# Minibinder variants against UPF0178 protein CA_C2825

The target is UPF0178 protein CA_C2825 from Clostridium acetobutylicum.

Target sequence: MKIYVDADACPVVSIVERVAQEMKIPVTLLCDTNHILNSTYSDIKIIGAGADAVDFALINLCHRGDVVVTQDYGVAAMALGKGAYAIHQSGKLYENDNIDRMLMERHIAKKARRASSKNHMKGPRKRTSEDDERFEAAFRRLIMRGKV

Starting binder sequence: DEELEENYKYSIKELEFLGGIFATFYIKEYNKYRKKHPGFELDKDDFLLFMRLAYHKALRLIPYPNDKVVKEFIKISDELEKELRKL

Here is the predicted structure of the unmutated complex.
């Protein structure tokens, strides 16, 4: 088992690294050329800029039984297609039975917003310690299930 | 497992068959999308969506989705985008 993190704008990197280090599981952080992470535990892989750069990196790196941490539904769909597990930063697992619908729904919502020419400047809800606890619990359970 | 997955050698005919499965999923997603959203102009993000949906569906049917299979799907995706943009 190896862990890959889509690390750009990922609020759970420190949680992933702490849990993975405790369980001695390798972690690779994928980030673009414009963002540099500092890590003493994880391997850092700089990827090229582009809409699908993370997809192509994951295709070459992840295998069946690996774990991918991402908020991007397209990246998650690629990971699931390779037989890896994919988990959202909320602690929700992506599933083969629903990812195609979720990816389409997100795409349509994005396209409709651009067509309206209006962008609401509302920020997202701030993460809390309860959000972090929920992710850690789900991530630990996923790791334990895969290490059998 | 990982060693079998990486080292499995597909024949040219096997790759063409798997590429046909991927292309079938891609075209189905394209046709369904065009029917449901006939007023949408298609852009790069739309074709990326069709590729991602077709990838997920096709890769799950393949016991050894190694780099050769994925390279074939990428090639077919680029060809389909070019052809469908002409329509």
């Amino acid at each position: 088992m190896k862990i890959y993190v889509d690390a750009d704008a990922c609020p759970v990197v420190s949680i992933v690294e702490r849990v993975a280090q405790e369980m001695k599981i390798p972690v690779t952080l994928l980030c673009d050329t414009n963002h540099i992470l500092n890590s003493t535990y994880s391997d850092i892989k700089i990827i090229g800029a582009g809409a699908d750069a993370v997809d192509f990196a994951l295709i070459n790196l992840c295998h069946r039984g690996d774990v991918v941490v991402t908020q991007d539904y397209g990246v998650a769909a690629m990971a699931l297609g390779k037989g890896a597990y994919a988990i959202h930063q909320s602690g929700k697992l992506y599933e083969n039975d629903n990812i195609d619908r979720m990816l389409m729904e997100r795409h349509i919502a994005k396209k409709a917003r651009r067509a309206s020419s209006k962008n609401h400047m509302k920020g997202p809800r701030k993460r809390t310690s309860e959000d972090d606890e929920r992710f850690e619990a789900a991530f630990r359970r996923l790791i334990m299930r895969g290490k059998v | 497992d990982e060693e079998l997955e990486e080292n499995y050698k597909y024949s040219i005919k096997e790759l063409e068959f798997l590429g046909g499965i991927f292309a079938t999923f891609y075209i189905k997603e394209y046709n369904k999308y065009r029917k449901k959203h006939p007023g949408f102009e298609l852009d790069k993000d739309d074709f990326l969506l069709f590729m991602r949906l077709a990838y997920h569906k096709a890769l799950r049917l393949i016991p050894y989705p190694n780099d050769k299979v994925v390279k074939e799907f990428i090639k077919i995706s680029d060809e389909l985008e070019k052809e469908l943009r002409k329509l």

All structures and binding effects are computed estimates that await experimental testing.

## 1. E2K/H56Y/L59F

These binder mutations likely leave complex formation about the same as with the template (the best design so far, here the starting binder). Lys2 removes a like-charge pairing with target Asp66, Tyr56 reaches target Gly81, and Phe59 reaches target Lys82. Target Asp100 loses a hydrogen bond and a salt bridge, possibly offsetting these gains.

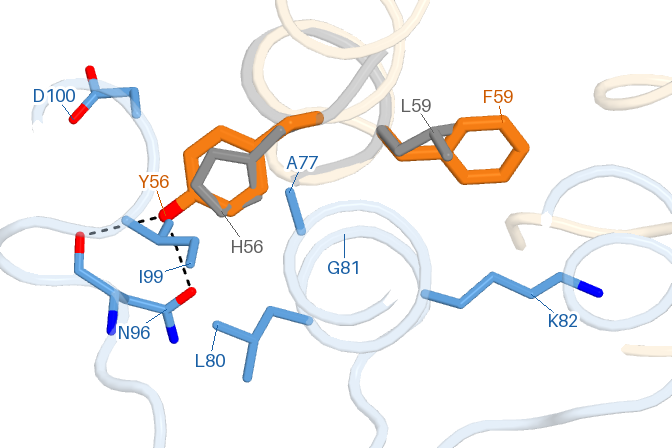
H56Y and L59F near target Gly81, Lys82, Asn96 and Asp100, with old side chains gray, new ones orange and target residues blue. Here and below, any dashes link polar atoms that lie close in one sampled model; the text follows the consensus of the predictions, so the two can differ.

## 2. D45N/L53S/V70W

This mutant is predicted to be strongly detrimental. In the template, Asp45 pairs with target Arg114, Leu53 rests against target Asp100 and Leu103, and Val70 touches target Ile59. No reliable complex is obtained, so lost charge, lost packing and added bulk all remain possible causes.

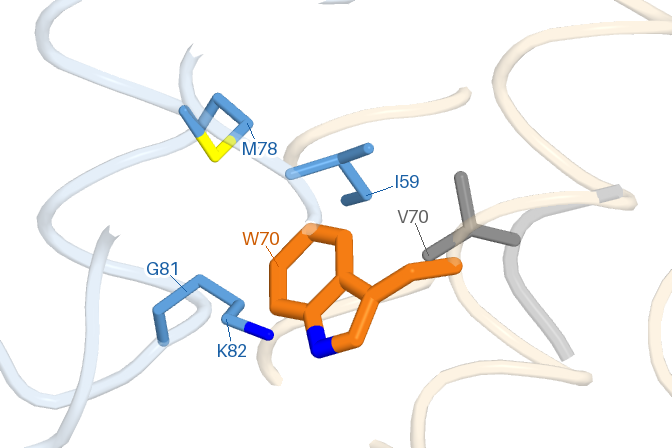
V70W with target Ile59, Met78, Gly81 and Lys82.

## 3. R52Y/H56Y

The computed binding verdict for R52Y/H56Y is much worse. Both tyrosines sit on binder helix 3. Tyr52 gives up the arginine's salt bridge to target Asp55 and meets target Met78, while Tyr56 loses the histidine's hydrogen bond to target Asp100. Binder contacts with target Ile108 and Lys111 also thin out. The new aromatic packing apparently cannot cover these losses.

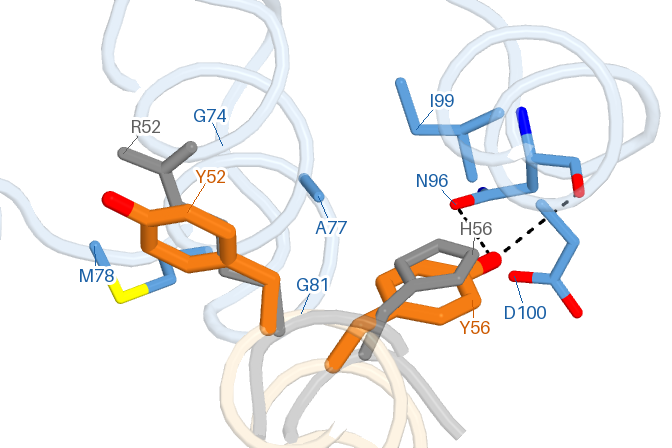
R52Y and H56Y with target Gly74, Met78, Asn96 and Asp100.

## 4. R52Y/Y55F/H56Y

In this mutant, modelled recognition of the target improves over the template. Tyr52 lies against target Gly74, Met78 and Leu103, and Tyr56 hydrogen bonds to target Asn96. Phe55 keeps the contact with target Met78 and adds target Phe56.

Only Y55F separates this sequence from mutant 3, so removing that hydroxyl makes the difference in this background, plausibly because the neighboring target surface is nonpolar. All three mutations enter the template.

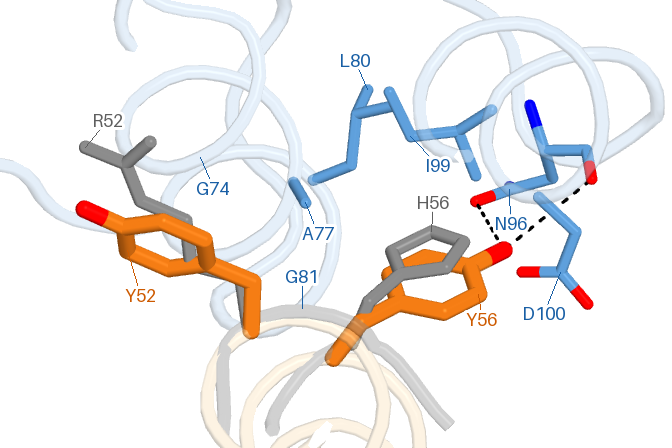
R52Y and H56Y with target Gly74, Ala77, Leu80 and Asn96.

## 5. D43S/L53V

D43S/L53V likely disfavors complex formation severely. In the binder loop before helix 3, Ser43 cannot replace the aspartate's salt bridge to target Lys111. Val53 only grazes target Leu103 and Met104, whereas leucine sits against target Asp100 and Leu103. Either shortened side chain could be responsible.

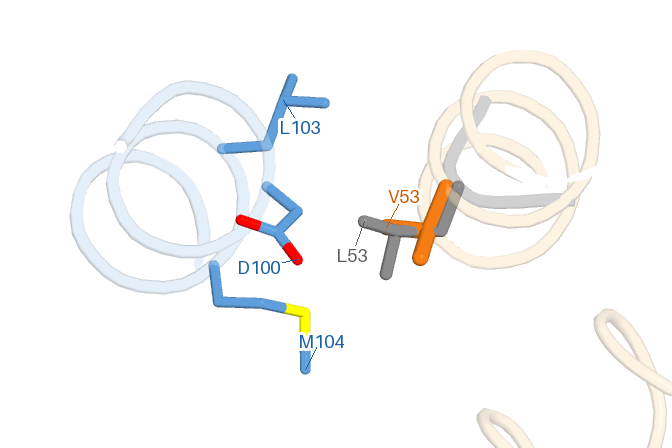
L53V with target Asp100, Leu103 and Met104.

## 6. L49F/V70I/L80I

The prediction for this mutant is detrimental. Phe49 meets the same target residues as leucine (Leu103, Met104 and His107), but binder Tyr33 loses its contact with target Met104 and its hydrogen bond to target His107. The larger ring may crowd its neighbor. Ile70 contacts target Ile59 and Asn60, and binder position 80 makes no lasting contact in either form.

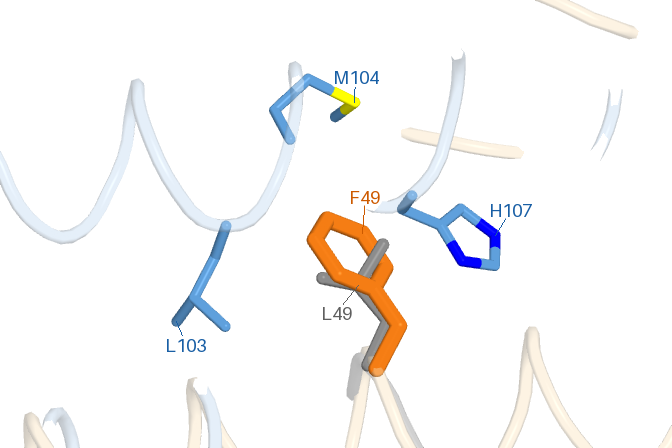
L49F with target Leu103, Met104 and His107.

## 7. D43W/D45I/Y52L

Predicted binding worsens greatly with these mutations. They remove two acids that pair with target Lys110, Lys111 and Arg114, along with the ring covering target Gly74 and Met78. The mutant's placement is uncertain, though lost charge complementarity is a reasonable suspect.

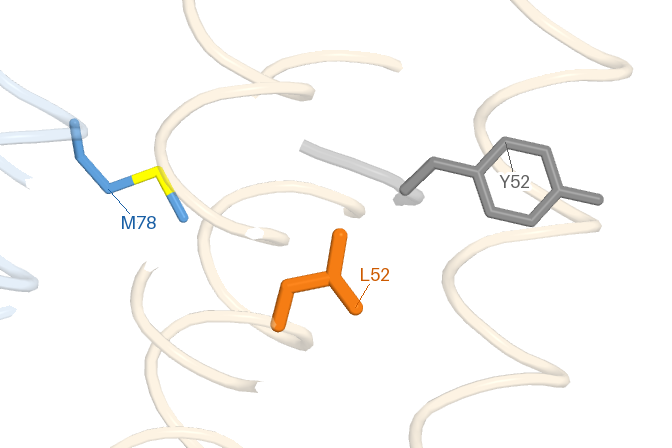
Y52L near target Met78, with the old binder superposed on the new pose.

## 8. E5R/D45W

In the E5R/D45W mutant, expected recognition is far poorer than in the template, and no dependable binding mode emerges. Trp45 cannot form the aspartate's salt bridges to target Lys110 and Arg114. Glu5 only brushes target His63 and Lys82, but an arginine there might repel that lysine.

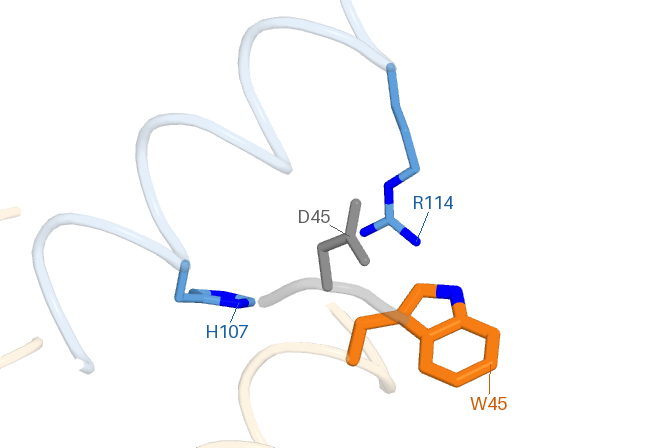
D45W near target His107 and Arg114, with the old binder superposed on the new pose.

## 9. L59F/D67E

L59F/D67E likely favors complex formation. Phe59 retains the leucine's contacts with target Met78 and Gly81 and extends to target Ile59 and Lys82. On binder helix 4, Glu67 settles against target Asn60, which aspartate scarcely reaches, and binder Arg60 gains a hydrogen bond to target Asn96. Both larger side chains may fill spare room, and both join the template.

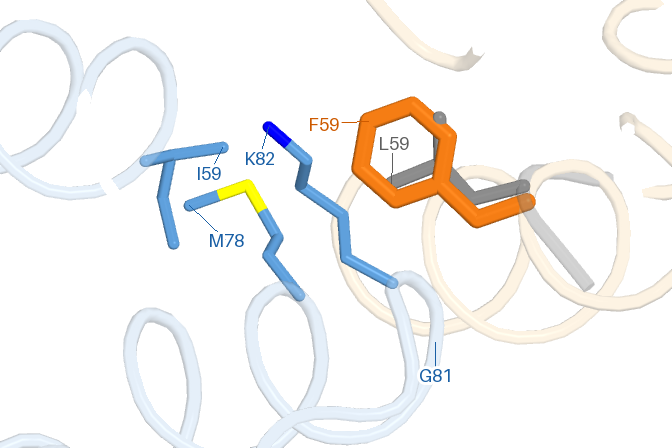
L59F with target Ile59, Met78, Gly81 and Lys82.

## 10. E2T/E6H/V70Y

This mutant is computed to be highly detrimental. Binder helix 1 loses Glu2, which pairs with target Lys2, and Glu6, which hydrogen bonds to target His63. Tyr70 may be too large for the valine's place near target Phe56, Ile59 and Asn60, but the model is too uncertain to assign a cause.

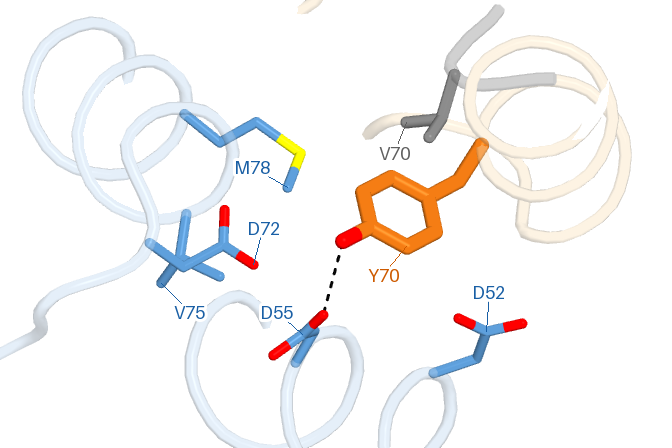
V70Y near target Asp52, Asp55, Asp72 and Met78, with the old binder superposed on the new pose.

## 11. E2K/E41K/L48K

The modelled binding verdict for these three lysines is an improvement. Binder Lys2 forms a salt bridge with target Asp66, whereas the glutamate pairs with target Lys2 but lies close to that acid. Lys48 bridges to target Asp52 from a previously unengaged position, and Lys41 only skims target Lys111. Better charge matching may explain the gain, and all three are carried forward.

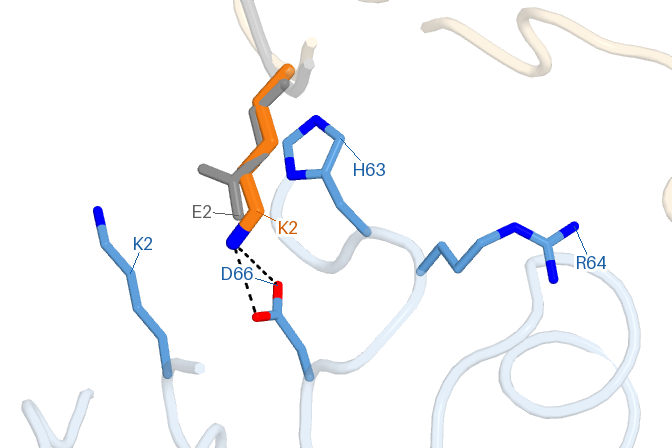
E2K with target Lys2, His63, Arg64 and Asp66.

## 12. D45S/L53F/Y56Q

Predicted recognition by this mutant falls far below that of the template. The mutations remove the charge facing target Arg114, enlarge the side chain against target Leu103, and take away the ring spanning target Ala77, Leu80, Gly81 and Ile99. Their effects cannot be separated, and the resulting pose is unreliable.

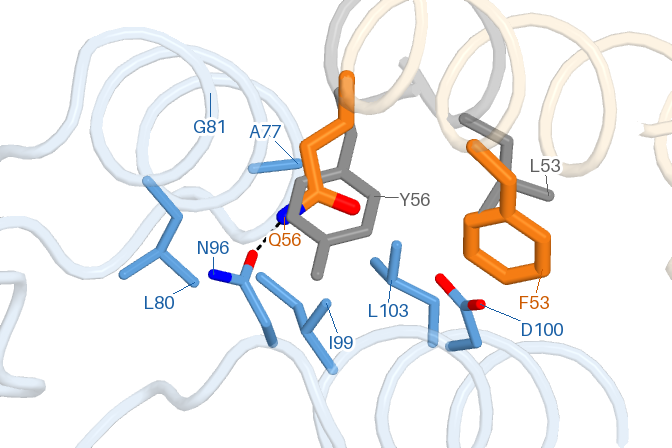
Y56Q and L53F with target Ala77, Leu80, Asn96, Asp100 and Leu103.

## 13. K2E/V70I

K2E/V70I likely has little effect on complex formation, and the template stays. Binder Glu2 trades the salt bridge with target Asp66 for one with target Lys2, suggesting that this mixed-charge patch accepts either sign. Ile70 adds a contact with target Ile59, with no net benefit for the pair.

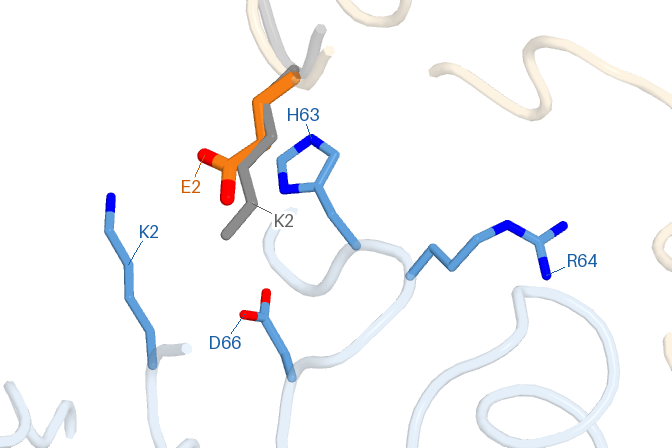
K2E with target Lys2, His63, Arg64 and Asp66.

## 14. H37N/Y56H

H37N/Y56H is predicted to be inconsequential and is not retained. Asn37 loses the histidine's contact with target Ile108. His56 keeps much of the tyrosine's packing and hydrogen bonds to target Asn96 and Asp100, so either polar ring appears to suit this site.

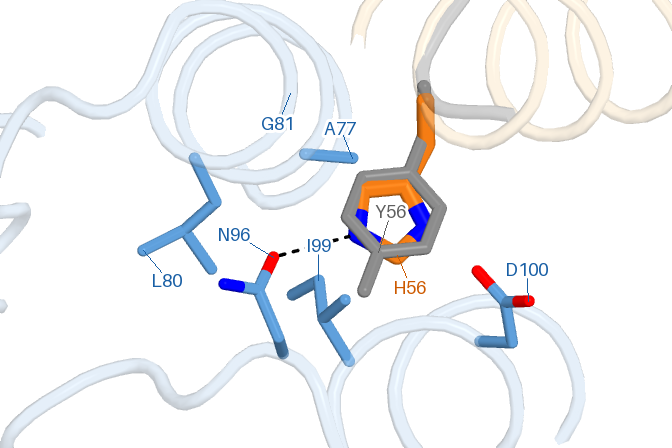
Y56H with target Ala77, Leu80, Asn96, Ile99 and Asp100.

## 15. E5Q/Y52H/R60S

Computed binding worsens with this combination. Gln5 loses the glutamate's salt bridge to target Lys82, and Ser60 gives up the arginine's contacts with target Asn96, making only a backbone hydrogen bond to target Gly81. Binder Lys2 also parts from target Asp66. Since His52 still touches target Gly74 and Met78, the polar losses may matter more.

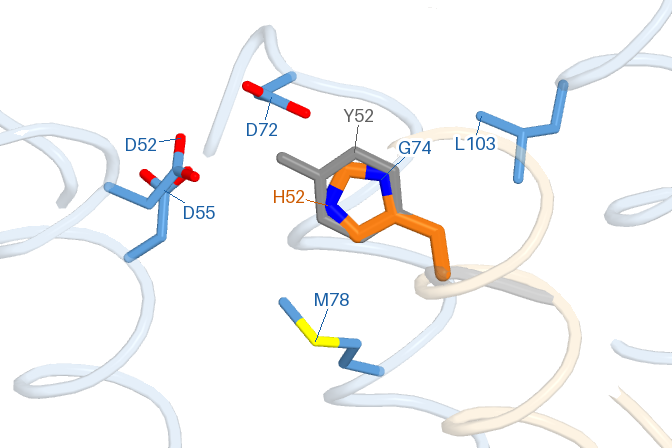
Y52H with target Asp55, Gly74, Met78 and Leu103.

## 16. L4E/E6K/F40E

In this mutant, expected recognition roughly equals that of the template, which is kept. Glu40 replaces the phenylalanine's packing against target Lys111 with a salt bridge, while Lys6 loses the glutamate's hold on target His63. These changes may cancel. Binder position 4 has no persistent contact before or after.

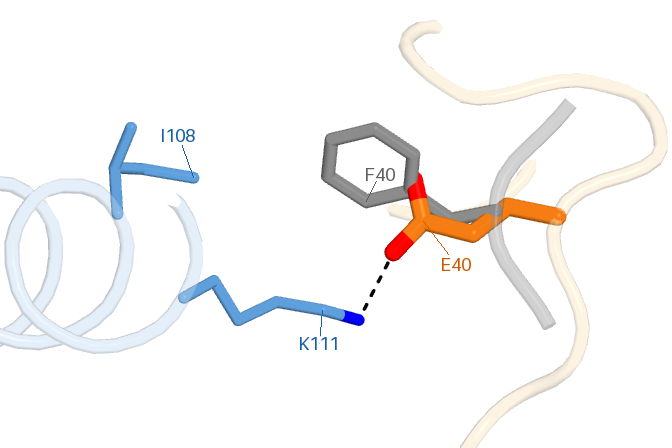
F40E with target Ile108 and Lys111.

## Final design and target preferences

The best design is mutant 11, which carries E2K, E41K, L48K, R52Y, Y55F, H56Y, L59F and D67E. It is predicted to bind far better than the start, with a confidently modelled interface.

Final binder sequence: DKELEENYKYSIKELEFLGGIFATFYIKEYNKYRKKHPGFKLDKDDFKLFMYLAFYKAFRLIPYPNEKVVKEFIKISDELEKELRKL

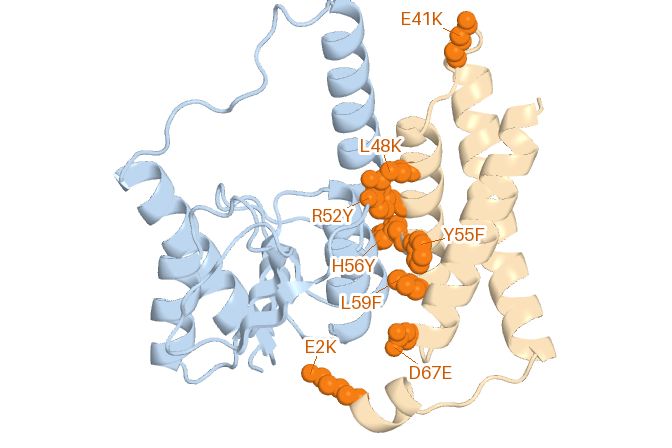
The final complex, with the target pale blue, the binder pale orange and side chains that differ from the start as orange spheres.

The predictions favor an aromatic face on binder helix 3. Tyr52, Phe55 and Phe59 surround target Met78, and tyrosine or histidine at binder position 56 hydrogen bonds to target Asn96. The clearest single preference is phenylalanine over tyrosine at 55 when 52 and 56 are tyrosines. Leucine is favored at binder positions 49 and 53, against target Leu103.

Around this core, the predictions favor complementary charges: binder Asp43 and Asp45 toward target Lys111 and Arg114, Lys48 toward target Asp52, and Glu5 toward target Lys82. Binder Arg60 adds a hydrogen bond to target Asn96, while binder positions 2, 6, 37 and 40 appear more tolerant.

The models disfavor removing the acids at binder positions 43 and 45, resizing Leu53, or placing a large aromatic at 70, where valine or isoleucine fits. Each of these cautions rests on mutants with several simultaneous changes.